A tyrosine flanked by acidic residues and a hydrophobic patch marks the helical binding site on this target, a DUF4180 domain-containing protein from Kiritimatiellales. All structures here are modeled, so every effect on binding is a prediction rather than a measurement.

Target sequence: MGYQLEFENCGSYLYARLSGKDSFAASLSYWNKIADQIKQTKHDRLLVHENLIGELTEAEMYDLVVDLQDSGLIDVRIAFFDENPADESLNNLGQLVANHRGGDICIFKSLSTARRWIEQVHE

Starting minibinder, 81 residues: MPENPTLEDAVEALKKDREEIISFLRKGGEGLFEYFLPDGDTIALFVMGGIVSVIVFLENHRPKNKAFRVSVKELIRLLEE

In silico complex, binder last:
């Protein structure tokens, strides 16, 4: 796969950074690796930071989210930041599909707002 | 759904719920509506900026899922036929 995935344990949350090339196969691969890392570190909060080139189709995004619904990420609060603003509509679709199926994902327009949100203590 | 669905196939399946769908669209609704079919397939409507992405998710024929793009106005017209 043409991507790099890096993790940082930030205490209350896991930070995952992606760079390189995206595709449906790449997305399935790195989301499963993130799910495995969450299982290992036992975090219930995740900040995903994407800087990828390439895009999925809408059908692929829908398929991706459905394929990942049993990955264990449904119980994880996810803050998501994508450096590429052109991905906004496709990312919104993915968020909506995931949240309709019980996920807890929120998309942010900056890393700082995403970090503040994922650090918050909530009810 | 057929294994190689057309937009017309998806619209026909949506007609059972056309009053709800048309009401949502006419109110300027945006976001996602998912229609779960008895055979396990799904039609999802992703509405943004006056455009509807009609996504046909075939439970047993992945990755042959398809998406069609139509305007909100055109989808309302097709549902009313």
């Amino acid at each position: 796969m043409g991507y790099q995935l890096e993790f940082e344990n930030c205490g209350s949350y896991l930070y995952a950074r992606l760079s390189g090339k995206d595709s449906f196969a790449a997305s399935l691969s790195y989301w499963n690796k993130i799910a495995d890392q969450i299982k290992q570190t036992k975090h219930d909060r995740l900040l995903v930071h994407e800087n990828l080139i390439g895009e999925l189709t809408e059908a692929e995004m829908y398929d991706l989210v459905v394929d990942l619904q049993d990955s264990g990420l449904i119980d994880v609060r996810i803050a998501f930041f994508d450096e590429n603003p052109a991905d906004e509509s496709l990312n919104n679709l993915g968020q909506l599909v995931a949240n309709h199926r019980g996920g807890d994902i929120c998309i942010f327009k900056s890393l700082s707002t995403a970090r503040r949100w994922i650090e918050q203590v909530h009810e | 759904m057929p294994e190689n669905p057309t937009l017309e196939d998806a619209v026909e399946a949506l007609k059972k719920d056309r009053e709800e769908i048309i009401s949502f669209l006419r109110k300027g609704g945006e976001g996602l509506f998912e229609y779960f079919l008895p055979d396990g397939d799904t039609i999802a409507l992703f509405v943004m900026g006056g455009i509807v992405s009609v996504i046909v998710f075939l439970e047993n024929h992945r990755p042959k899922n398809k998406a069609f793009r139509v305007s909100v106005k055109e989808l309302i017209r097709l549902l009313e036929e």

The binder presents its strands to the target's helices. Its E34, A44, I55 and F57 surround that tyrosine, target Y62, while its L32 and F46 cover the hydrophobic patch and two arginines meet the acidic residues. Each candidate is made from and compared with the reference, the best design so far.

Problem. What follows from R to E at position 62, in a binder loop?

Solution. The substitution is expected to reduce affinity sharply. Binder R62 forms salt bridges with target D63 and D67, whereas glutamate makes no lasting contact. Its negative charge is probably unwelcome beside two aspartates. Arginine stays.

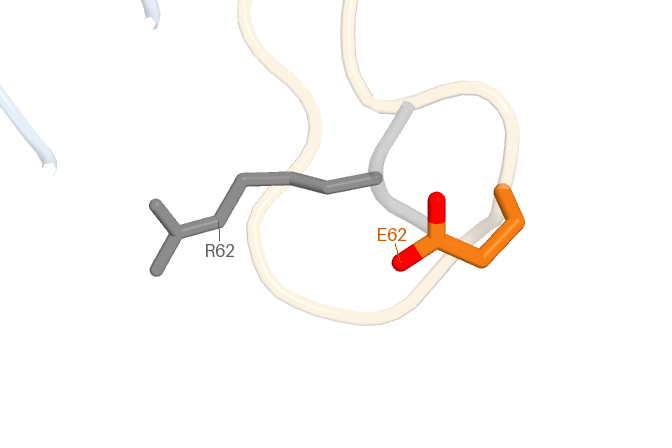
R to E at position 62, with the old binder overlaid on the new pose, the old side chain gray and the new orange; target residues, blue elsewhere, are too distant to appear. These views use one predicted model apiece and draw its polar contacts as dashes; the discussion ignores those that don't recur across predictions.

Problem. How does R to W at position 69, on the binder's fourth strand, fare?

Solution. This candidate is expected to be a much weaker binder. Binder R69 pairs with target E58, and with tryptophan the complex cannot be modeled reliably. A neutral ring presumably cannot replace the salt bridge, and the reference stands.

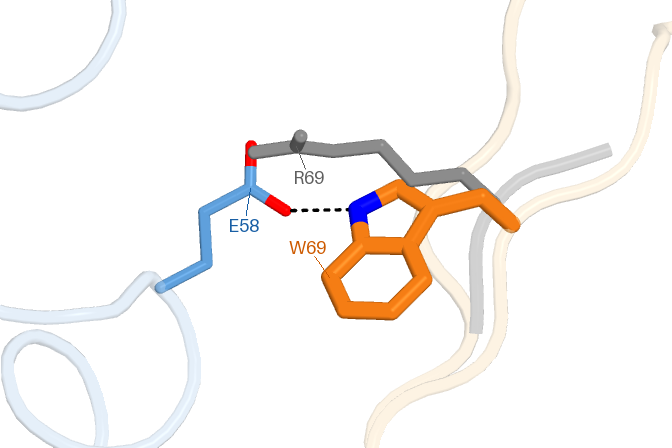
R to W at position 69, with target E58.

Problem. On the binder's first strand, what does E to T at position 34 do?

Solution. A large loss of affinity is expected, so glutamate remains. Binder E34 lies against target Y62, hydrogen bonds to it and forms a salt bridge with target R101. The candidate's placement is uncertain, but threonine is uncharged and likely too short to serve both partners.

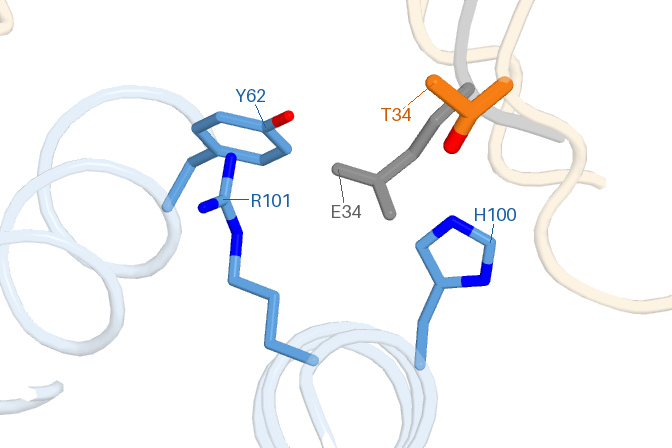
E to T at position 34, with target Y62, H100 and R101.

Problem. Consider F to D at position 46, on the binder's second strand. What happens?

Solution. Affinity is expected to fall steeply. Binder F46 rests on target L93 and L96, and no dependable binding arrangement emerges with aspartate. Burying a charge against leucines is probably costly. The substitution is discarded.

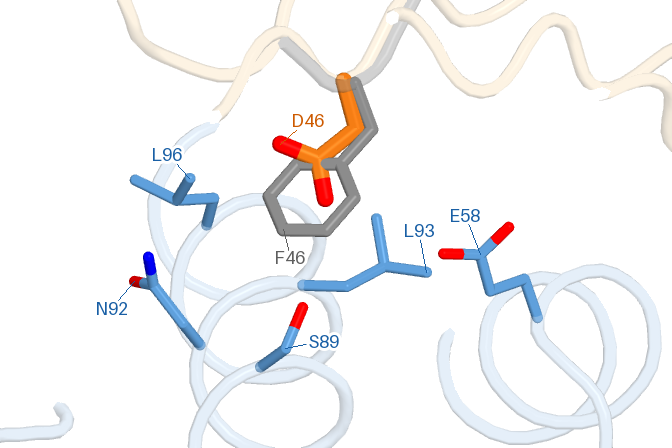
F to D at position 46, overlaid on the earlier pose, with target E58, S89, N92, L93 and L96.

Problem. A candidate combines A to G at position 44, on the second strand, with K to N at position 66, on the fourth. How does it compare?

Solution. It is expected to bind far more weakly and is set aside. Binder A44 sits against target Y62, while binder K66 only grazes target A59. Glycine may remove a useful methyl group and loosen the strand, but the new complex is unreliable and neither substitution is tested alone.

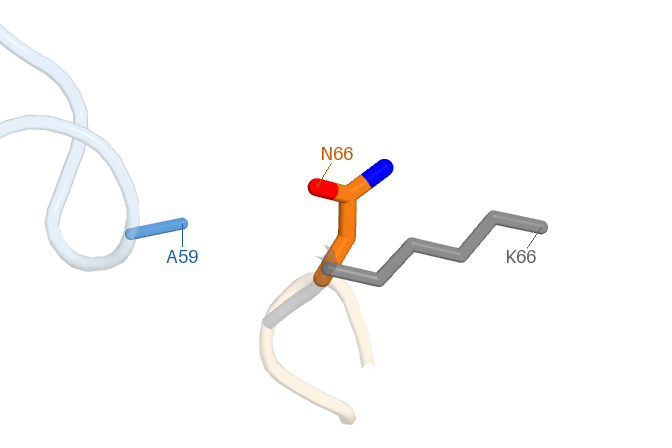
K to N at position 66, with target A59.

Problem. What about G to S at position 31, on the binder's first strand, together with F to R at position 57, on the third?

Solution. The pair is expected to enhance affinity, and this candidate becomes the reference. Binder S31, like the glycine, only brushes target L96. Binder R57 preserves the phenylalanine's packing against target Y62 and V66 and adds salt bridges to D63 and D67. Elsewhere, binder E30 gains packing and a hydrogen bond with target N92, and binder M48 reaches target S89. Arginine's hydrocarbon stem and charged tip plausibly suit this mixed surface, though the credit cannot be divided between the substitutions.

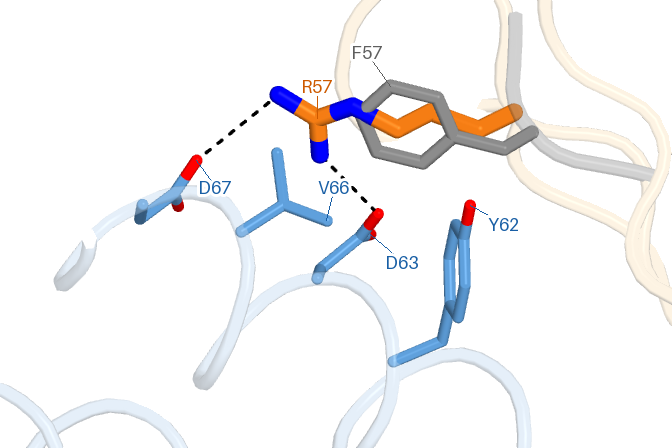
F to R at position 57, with target Y62, D63, V66 and D67.

Problem. How does the binder respond to T to V at position 42, on its second strand?

Solution. Weaker binding is expected, and threonine is retained. Both side chains make only marginal contact with target Y62, so the contacts do not explain the difference.

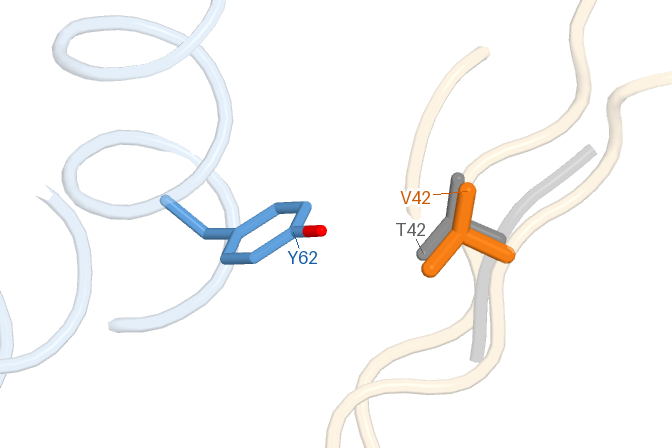
T to V at position 42, with target Y62.

Problem. What is the effect of R to F at position 69, on the binder's fourth strand?

Solution. It is expected to reduce affinity greatly. The salt bridge to target E58 gives way to a glancing touch. Both aromatic replacements fare poorly here, suggesting that positive charge matters more than bulk. Binder R69 stays.

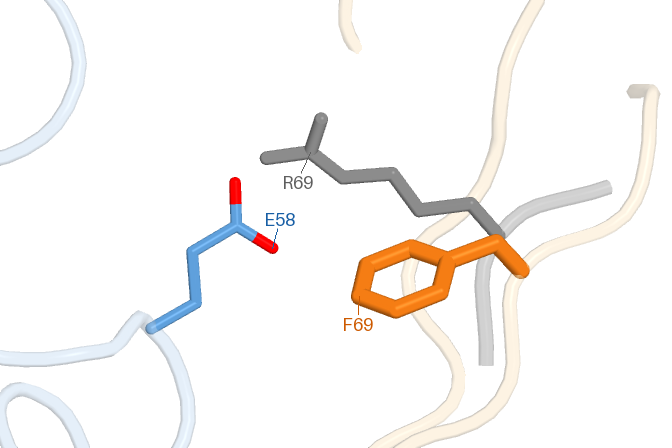
R to F at position 69, with target E58.

Problem. The binder's third strand receives I to A at position 55. What results?

Solution. A much weaker binder is expected, leaving the reference unchanged. Binder I55 nestles against target E58, A59 and Y62, but alanine holds no steady contact, probably because a methyl group cannot fill that space. Binder E30 also loses its hold on target N92.

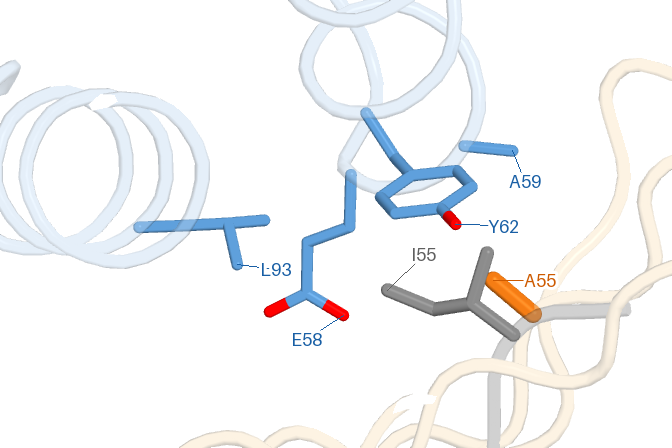
I to A at position 55, with target E58, A59, Y62 and L93.

Problem. How does a candidate fare with F to M at position 46, on the second strand, and R to S at position 62, in a loop?

Solution. Together they are expected to reduce affinity substantially, and neither is kept. Binder M46 retains target L93 but trades L96 for E58 and Y62. Binder S62 loses the arginine's salt bridge to target D67. Meanwhile, binder E30 leaves target N92, and binder M48 shifts from target S89 to L93. Altered packing, lost charge or both could be responsible.

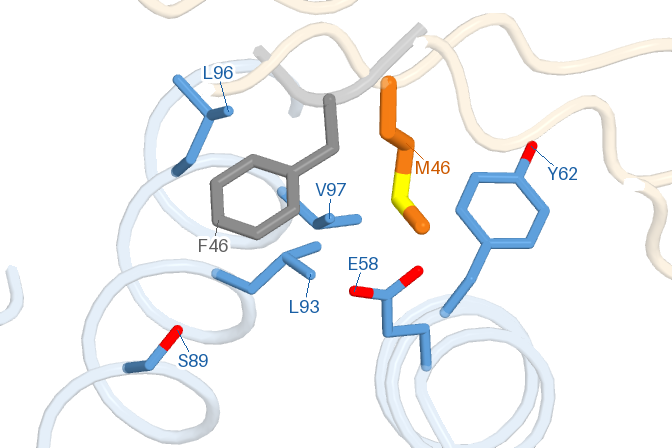
F to M at position 46, with target E58, Y62, S89, L93, L96 and V97.

Problem. What comes of L to P at position 32, on the binder's first strand?

Solution. Expected affinity drops sharply. Binder L32 covers target L96, V97 and H100, whereas proline misses V97. Hydrogen bonds from binder E30 to target N92 and from binder E34 to target H100 also disappear. Proline lacks a backbone amide hydrogen and may distort the strand, displacing its neighbors. Leucine remains.

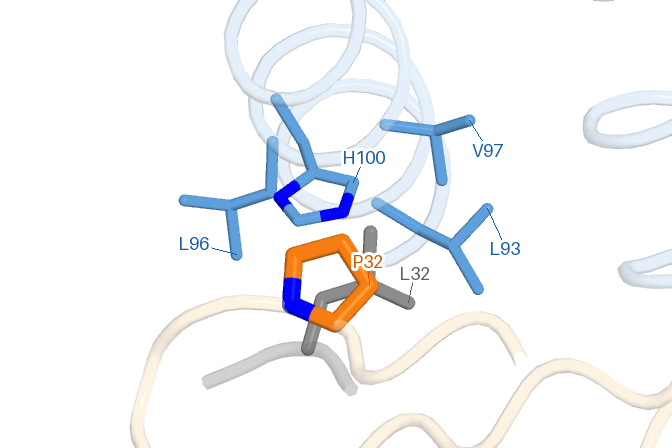
L to P at position 32, with target L93, L96, V97 and H100.

Problem. Suppose I to A at position 55, on the binder's third strand, accompanies R to T at position 62, in a loop. What then?

Solution. This candidate is expected to be a far weaker binder and is dropped. Neither new residue engages the target steadily, so the isoleucine's packing and the arginine's bridge to target D67 are gone. Binder F46 moves from target L96 to Y62 and V97, while binder E30 picks up L96. The alanine is already very unfavorable alone, leaving threonine's share unclear.

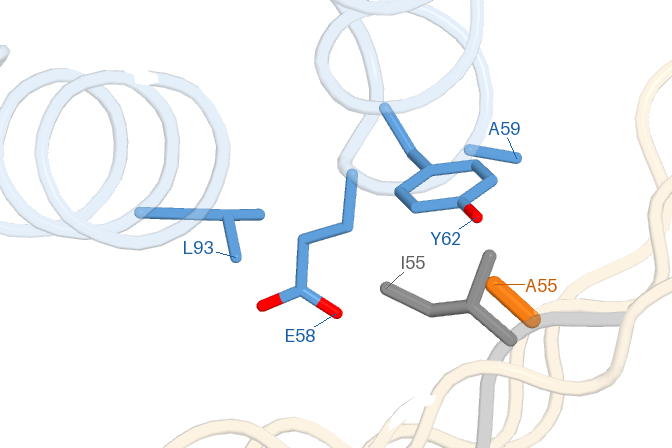
I to A at position 55, with target E58, A59, Y62 and L93.

Problem. How does F to L at position 36, on the binder's first strand, compare?

Solution. It is expected to reduce affinity, so phenylalanine stays. Binder F36 just reaches target R101, and leucine has no persistent partner. The ring may help support this edge of the interface, although such faint contact explains little.

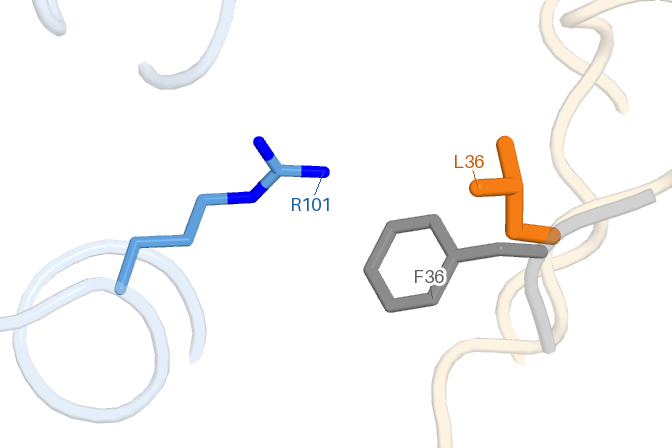
F to L at position 36, with target R101.

Problem. On the binder's second strand, what follows from F to I at position 46?

Solution. The candidate is expected to be a weaker binder. Isoleucine keeps target L93 but loses L96. Binder M48 gains target L93, yet binder E30 loses target N92 and binder E34 its hydrogen bond to target H100. Phenylalanine is retained, and its broad ring seems to span the two leucines better than any replacement tried.

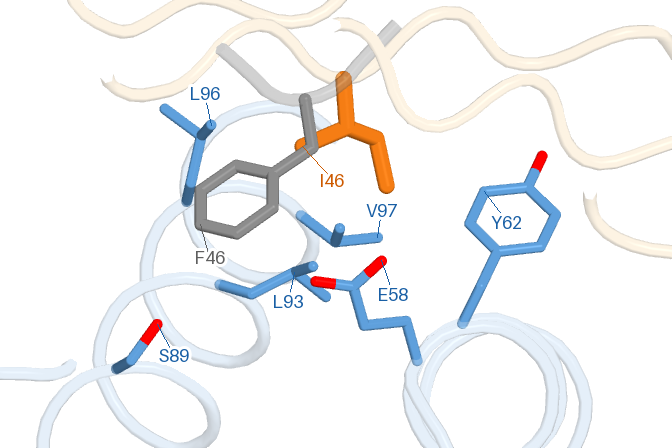
F to I at position 46, with target E58, Y62, S89, L93, L96 and V97.

Problem. What does E to I at position 30, in a binder loop, do?

Solution. A stronger binder is expected, and the substitution joins the reference. Isoleucine gives up glutamate's hydrogen bond to target N92 but still lies against that residue. Binder F46 now also reaches N92, and binder I55 regains target L93. Closer packing across the patch may outweigh the lost bond.

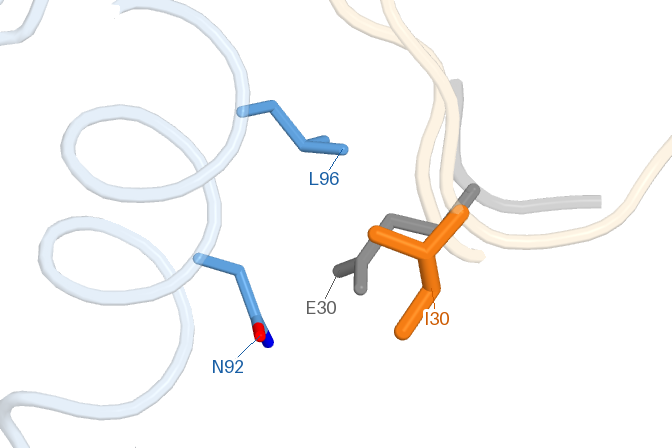
E to I at position 30, with target N92 and L96.

Problem. How does P to E at position 63, in a binder loop, turn out?

Solution. It is expected to enhance affinity and is carried forward. The proline skims target D63, while glutamate has no stable target contact. However, neighboring binder R62 gains packing and a salt bridge with target D63, and binder T42 settles against target Y62. The benefit looks indirect, perhaps because removing proline lets the loop adjust.

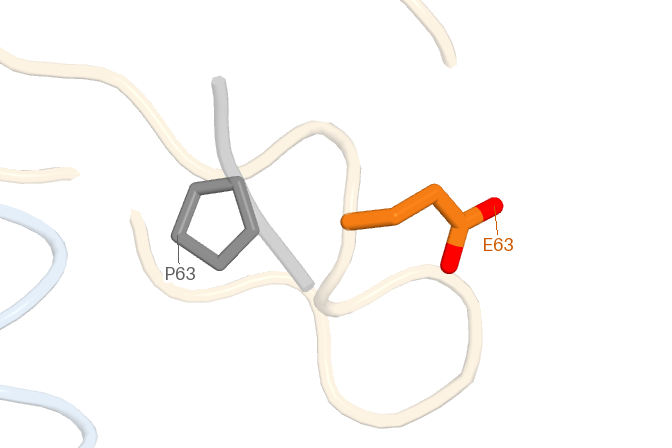
P to E at position 63, with the old binder overlaid on the new pose and no target residue near enough to draw.

The best design overall carries E to I at position 30, G to S at position 31, F to R at position 57 and P to E at position 63. Its interface is modeled with confidence, and it is expected to be a much stronger binder than the starting design.

Final sequence: MPENPTLEDAVEALKKDREEIISFLRKGGISLFEYFLPDGDTIALFVMGGIVSVIVRLENHREKNKAFRVSVKELIRLLEE

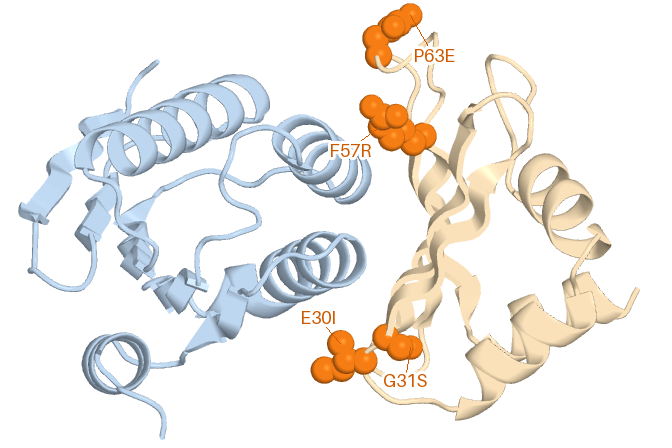
The final complex, with the target pale blue, the binder pale orange and side chains that differ from the start as orange spheres.

Against this target, the predictions favor a well-packed center bordered by complementary charges. The center calls for binder L32 and an aromatic F46 over the patch formed by target L93, L96 and V97, with a bulky hydrophobe such as I55 beside target Y62. Binder T42 and A44 also adjoin that tyrosine, and nonpolar I30 extends the packing to target N92.

At the border, they favor arginines at binder positions 57 and 62 facing target D63 and D67, and another at 69 facing target E58, which binder S53 also hydrogen bonds. Binder position 34 suits a glutamate, long enough to link target Y62, H100 and R101. The models argue against removing or reversing these charges, shrinking the central hydrophobes, placing an acid against the leucines or putting proline in the first strand.